Q: The target is the bromodomain of human BAZ1A: GGVHELSAFEQLVVELVRHDDSWPFLKLVSKIQVPDYYDIIKKPIALNIIREKVNKCEYKLASEFIDDIELMFSNCFEYNPRNTSEAKAGTRLQAFFHIQAQKL

The starting antibody Fv is: VH: QVQLQESGPGLVKPSQTLSLTCTVSGHSIDYGWTWHWIRQHPGKGLEWIGSIYWNGRTEYNPSLKSLVTISADTSKNQFSLKLSSVTAADTAVYYCARGPYTWDNYYMDVWGQGTTVTVSS VL: DIQMTQSPSSVSASVGDRVTITCKASQSISSHVAWYQQKPGKAPEPLIYSASYDYSGVPSRFSGSGSGTDFTLTISSLQPEDFATYYCQQANSFPLTFGQGTKLEIK

Modelled complex:
Amino acid sequence: GGVHELSAFEQLVVELVRHDDSWPFLKLVSKIQVPDYYDIIKKPIALNIIREKVNKCEYKLASEFIDDIELMFSNCFEYNPRNTSEAKAGTRLQAFFHIQAQKL
Amino acid sequence: QVQLQESGPGLVKPSQTLSLTCTVSGHSIDYGWTWHWIRQHPGKGLEWIGSIYWNGRTEYNPSLKSLVTISADTSKNQFSLKLSSVTAADTAVYYCARGPYTWDNYYMDVWGQGTTVTVSS
Amino acid sequence: DIQMTQSPSSVSASVGDRVTITCKASQSISSHVAWYQQKPGKAPEPLIYSASYDYSGVPSRFSGSGSGTDFTLTISSLQPEDFATYYCQQANSFPLTFGQGTKLEIK
């Protein structure tokens, strides 16, 4: 809801974008560069899209915002094998997110 | 917010199949989380039974693997536990719970209230 | 399977006391430990995740520490509502396992 929630969602997204391990999550995966991605991932999401949804006040509950961020990480872990740079970045960023999400 | 509610019969006869359902509200079960079943025997600690991921894959406690099935019905936003060939040893309070989808940090941040199941003739 | 050994199995303490509960993993689990509080007739409630992080709404008197194999939950100044059973859980790998519990009773 209110103005405080929107500010908190925006602050959290900014902290995620600033994190060193955000690089796999900034924008949607390119279908040209990774042709099979969208055969495997049916609900794609990325930080730029989440930030737009915050700016457009599309999240009515904190749980909706948290769900999109968790989906972002779940997609990463579904598509990428555990030992890849993307999966390792995802693991570290998800841990950071869980700390920051307690402030909501 | 997210809430979990267990339902099912409280009394089951030996050799029958125990069937429980967890109804999830405030959140879609096919949306990036891990869903767990845990039980607690009378006066005892907690035992993880198994989990189902948002994408339908499952993990089971090896001690129960041939007897347990966990499934999801996304149209009803429910996930379910079936435990076959029950004995008195399966008498417990059964909980459903939610946690993150990950490889190495499966903590459980939301729990249902629990439902008591007694296995008795 | 990773075994979690809690100690002590029970503690008798007074309001205002400092209480420490320990949990030892049979192999290294990084910081992937959670702690839960359970009152009689109630579901477990999350207190701590990732060894040391409090959930929102958990009183500041609860703190966790440790990494590797040795973990602690500390209650800095015991309150009447803290008398309960406490469980640790290794969250690192399947099968997920819990400590045997520590019952905290009024002295």

Where do they meet?

A: On a largely helical surface. The heavy chain covers acidic Asp67, Asp68, Glu70 and Glu78, plus hydrophobic Leu71 and Phe77. The light chain meets His98, Ile99 and Gln102. All structures and binding changes here are computed predictions, not measurements. Numbering is sequential along each chain; antibody residues are marked heavy or light, and the rest are the target's.

Q: Should I expect heavy Tyr31 to Ile, with heavy Thr102 to Tyr, to boost binding?

A: No, expect a steep decline. Heavy Tyr31 lies against Lys43, Asp67 and Leu71 and hydrogen-bonds to Asp68, while heavy Thr102 grazes Phe77 and Gln94. The mutant cannot be placed reliably, and either mutation could be responsible.

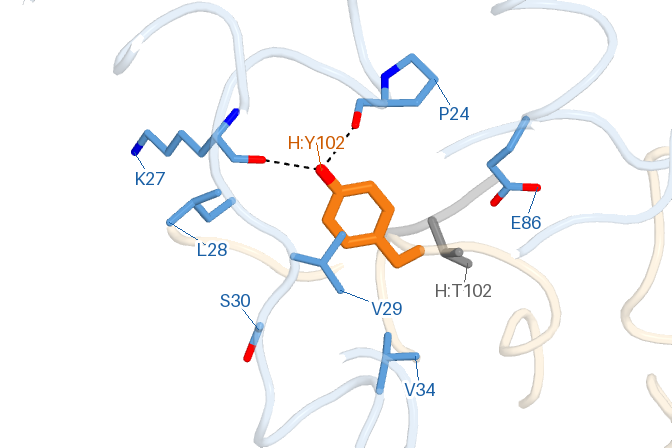
Heavy Thr102 to Tyr, with the old binder overlaid on the new pose: old side chain gray, new orange, and target residues, including Lys27, Leu28 and Glu86, blue. Each close-up shows one of several predicted models, with close polar atoms joined by dashes; the discussion ignores those that don't recur across predictions.

Q: Does the heavy Thr102 to Ser design hold on more tightly?

A: Seemingly not; its predicted grip loosens. Serine keeps the hydroxyl but drops a methyl group near Phe77 and Gln94. That methyl may help shape the loop, though the new pose is too uncertain to tell.

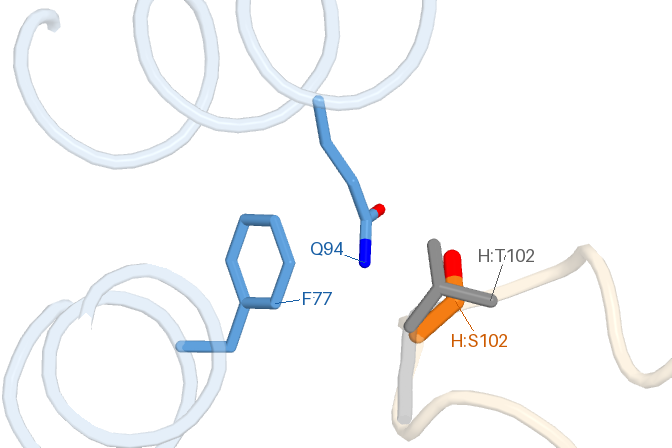
Heavy Thr102 to Ser, beside Phe77 and Gln94.

Q: Would heavy Asn55 to Ser, with light Asp54 to Leu, improve our hit?

A: Yes, a large predicted improvement, making this the best design so far. Heavy Ser55 keeps the hydrogen bond to Glu78 and also nestles against it. Light Leu54 makes a backbone hydrogen bond to Gln102, which the aspartate only brushed. Elsewhere, heavy Asp104 loses its salt bridge to Arg82. A closer fit in either mutated loop could explain the gain, and both mutations carry forward.

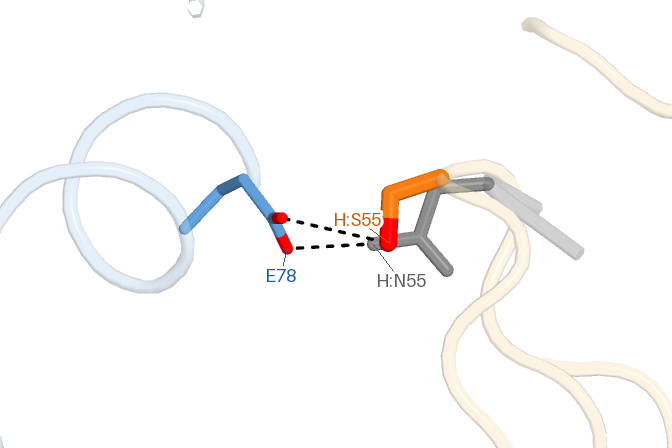
Heavy Asn55 to Ser, beside Glu78.

Q: Give a verdict on heavy Thr102 to Val, with light Leu54 back to Asp: tighter, looser or the same?

A: Much looser, by prediction. In the best design so far, these positions hydrogen-bond to Gln94 and Gln102 respectively. Valine removes a hydroxyl and aspartate restores a charge, but their effects cannot be separated, and no dependable pose emerges.

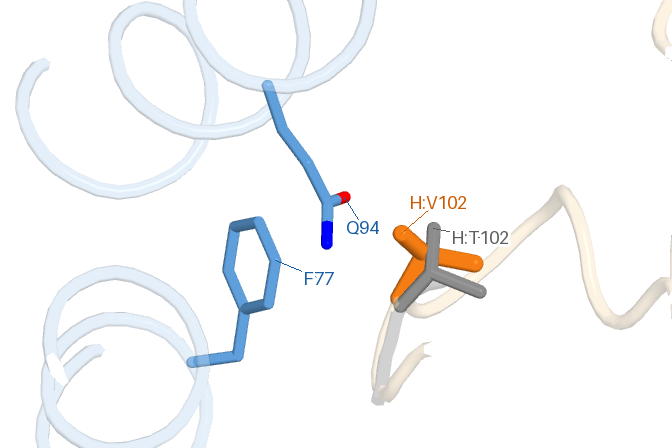
Heavy Thr102 to Val, with Phe77 and Gln94.

Q: Should I expect a boost from light Tyr53 to Ser?

A: No, expect a sharp drop. The tyrosine ring rests on Ile99 and Gln102. Serine is probably too short to cover that patch, although the mutant's placement is uncertain.

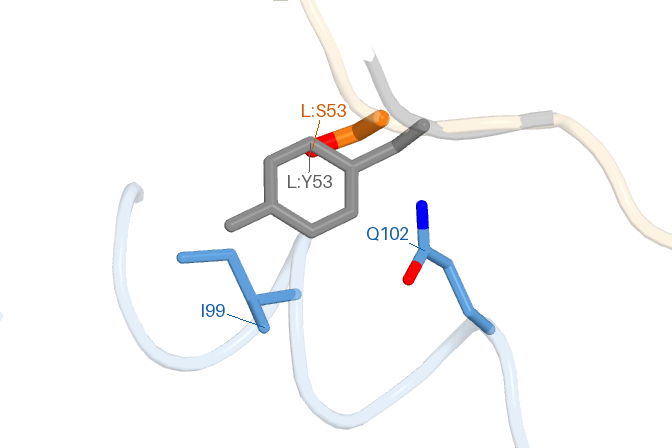
Light Tyr53 to Ser, with Ile99 and Gln102.

Q: Does heavy Trp54 to Glu give a firmer hold?

A: Seemingly not; the modelled grip loosens greatly. Tryptophan covers Lys43, Leu71 and Ser74, hydrogen-bonding to the last. Glutamate gives that up and puts a negative charge near Glu78, which likely repels it. Heavy Tyr31 also loses contact with Asp68.

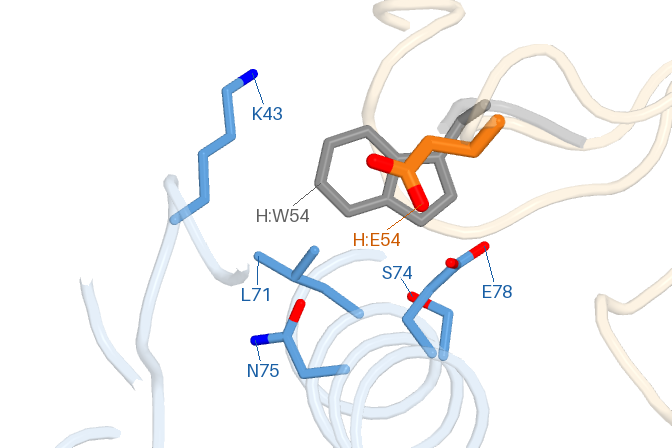
Heavy Trp54 to Glu, among Lys43, Leu71, Ser74 and Glu78.

Q: Would switching to heavy Trp54 to Tyr improve our hit?

A: Yes, an improvement is predicted, and it carries forward. Tyrosine stays against Leu71 and Ser74, reaches Glu78, and hydrogen-bonds to Asn75 and the backbones of Ser74 and Asn75. A smaller, neutral side chain with a hydroxyl may suit this partly polar patch.

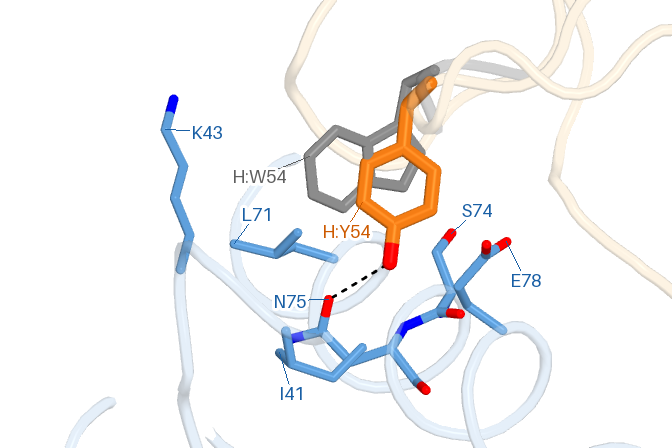
Heavy Trp54 to Tyr, among Leu71, Ser74, Asn75 and Glu78.

Q: Tighter, looser or the same for light Tyr55 to Ser?

A: About the same, as modelled, so tyrosine stays. It only skims Gln102, and serine makes no lasting contact. A backbone hydrogen bond to Gln102 shifts from light Ser56 to light Leu54, apparently an even trade.

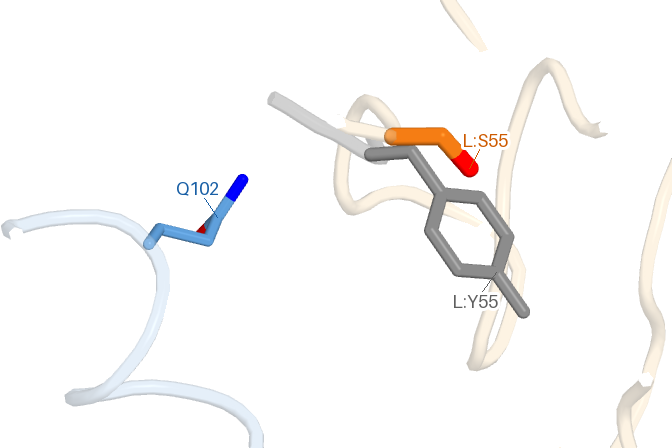
Light Tyr55 to Ser, near Gln102.

Q: Is heavy Trp33 to Asp likely to boost binding?

A: No, expect a large decline. Tryptophan presses against Ile66 and Glu70 and hydrogen-bonds to Asp67, whereas aspartate just grazes Ser74. Lost bulk and an acid among acids are plausible causes. Heavy Pro100 and heavy Tyr107 also let go of His98.

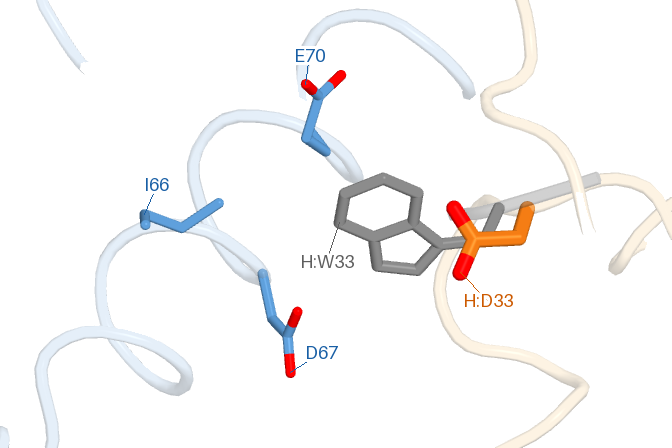
Heavy Trp33 to Asp, with Ile66, Asp67 and Glu70.

Q: Does the heavy Tyr54 to Ser design hold on more tightly?

A: Seemingly not; its computed grip stays similar, and tyrosine is retained. Serine keeps only a faint touch on Ser74, but new hydrogen bonds from heavy Thr102 to Gln94 and the heavy Trp103 backbone to Arg82 may compensate. So the ring looks dispensable, despite its contacts.

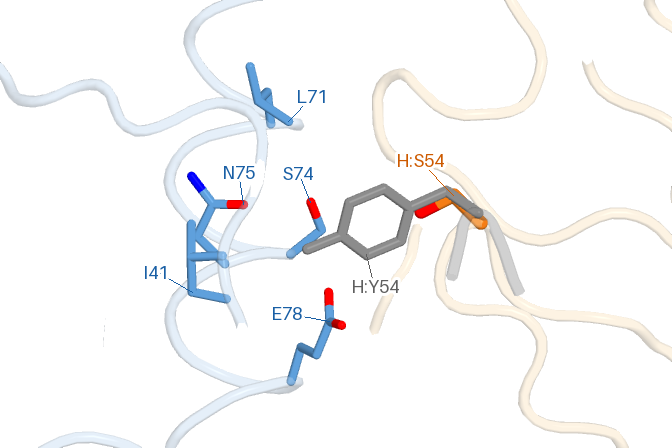
Heavy Tyr54 to Ser, among Leu71, Ser74, Asn75 and Glu78.

Q: Would heavy Trp33 to Tyr improve on the best design so far?

A: Yes, it is a predicted improvement and is kept. Tyrosine preserves the hydrogen bond to Asp67 and the contact with Glu70, leans on Asp67 instead of Ile66, and adds a backbone hydrogen bond to Ser74 as heavy Gly32 loses its own. A ring tipped with a hydroxyl donor may fit this acidic patch better.

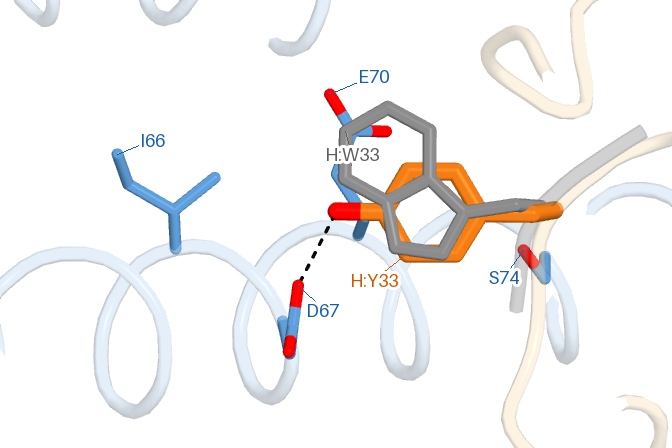
Heavy Trp33 to Tyr, with Ile66, Asp67, Glu70 and Ser74.

Q: What is the verdict on heavy Trp103 to Leu with heavy Asp104 to Asn?

A: Looser, the prediction says. Leucine still meets Phe77 and Arg82, adding a backbone hydrogen bond to the latter, and asparagine, like aspartate, hardly reaches Thr91. The smaller hydrophobic surface or the lost charge could matter, as could heavy Thr102 losing its bond to Gln94.

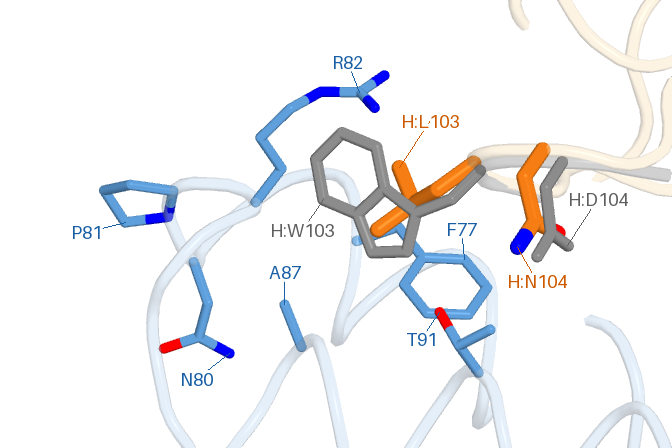
Heavy Trp103 to Leu and heavy Asp104 to Asn, near Phe77, Arg82 and Thr91.

Q: Should I expect heavy Asn105 to Leu to strengthen binding?

A: No, expect a decline. Asparagine has no stable target contact, while leucine settles against Ala95, and light Tyr53 slips off Gln102. These small shifts do not clearly explain the loss.

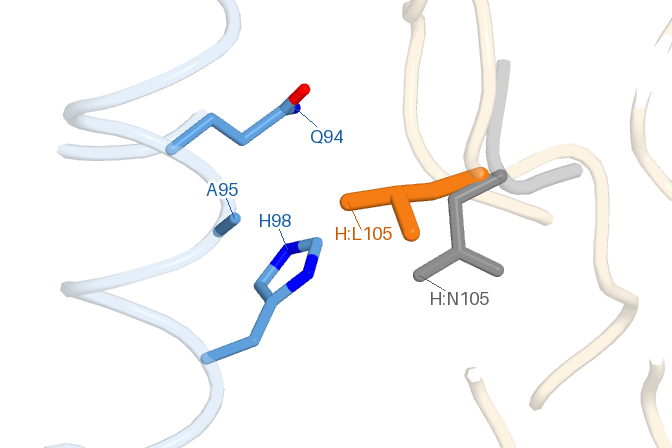
Heavy Asn105 to Leu, near Gln94, Ala95 and His98.

Q: Does heavy Tyr101 to Thr tighten the hold?

A: Seemingly not; the predicted grip is similar, so tyrosine remains. Threonine loses Glu78 but still sits against Ser74 and Phe77 and keeps the backbone hydrogen bond to Gln94, which may be enough here.

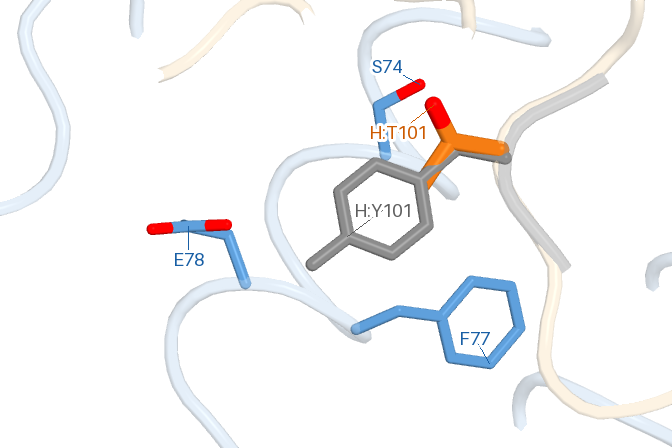
Heavy Tyr101 to Thr, with Ser74, Phe77 and Glu78.

Q: Which design is best overall?

A: The one combining heavy Trp33 to Tyr, heavy Trp54 to Tyr, heavy Asn55 to Ser and light Asp54 to Leu, predicted to bind far better than the start: VH: QVQLQESGPGLVKPSQTLSLTCTVSGHSIDYGYTWHWIRQHPGKGLEWIGSIYYSGRTEYNPSLKSLVTISADTSKNQFSLKLSSVTAADTAVYYCARGPYTWDNYYMDVWGQGTTVTVSS VL: DIQMTQSPSSVSASVGDRVTITCKASQSISSHVAWYQQKPGKAPEPLIYSASYLYSGVPSRFSGSGSGTDFTLTISSLQPEDFATYYCQQANSFPLTFGQGTKLEIK

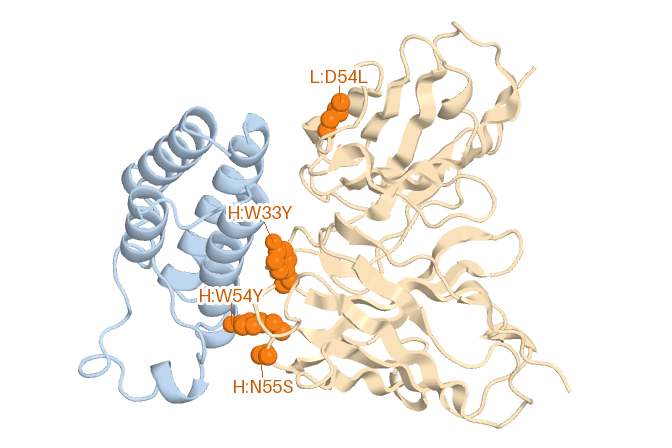
The final complex, with the target pale blue, the binder pale orange and side chains that differ from the start as orange spheres.

Q: What does this target want from a binder?

A: The predictions favor tyrosine at heavy 33, against Asp67 and Glu70, and at light 53, over Ile99. Heavy 54 does best with a neutral, hydroxyl-bearing residue, tyrosine or serine. Heavy Ser55 and light Leu54 are favored as a pair, as are heavy Trp103 and heavy Asp104. Threonine is preferred at heavy 102, beside Gln94, while heavy 101 and light 55 can each do without a ring.

They argue against leucine at heavy 105 and, more strongly, against shrinking light 53 to serine or placing acidic side chains at heavy 33 or heavy 54, facing the target's own acids.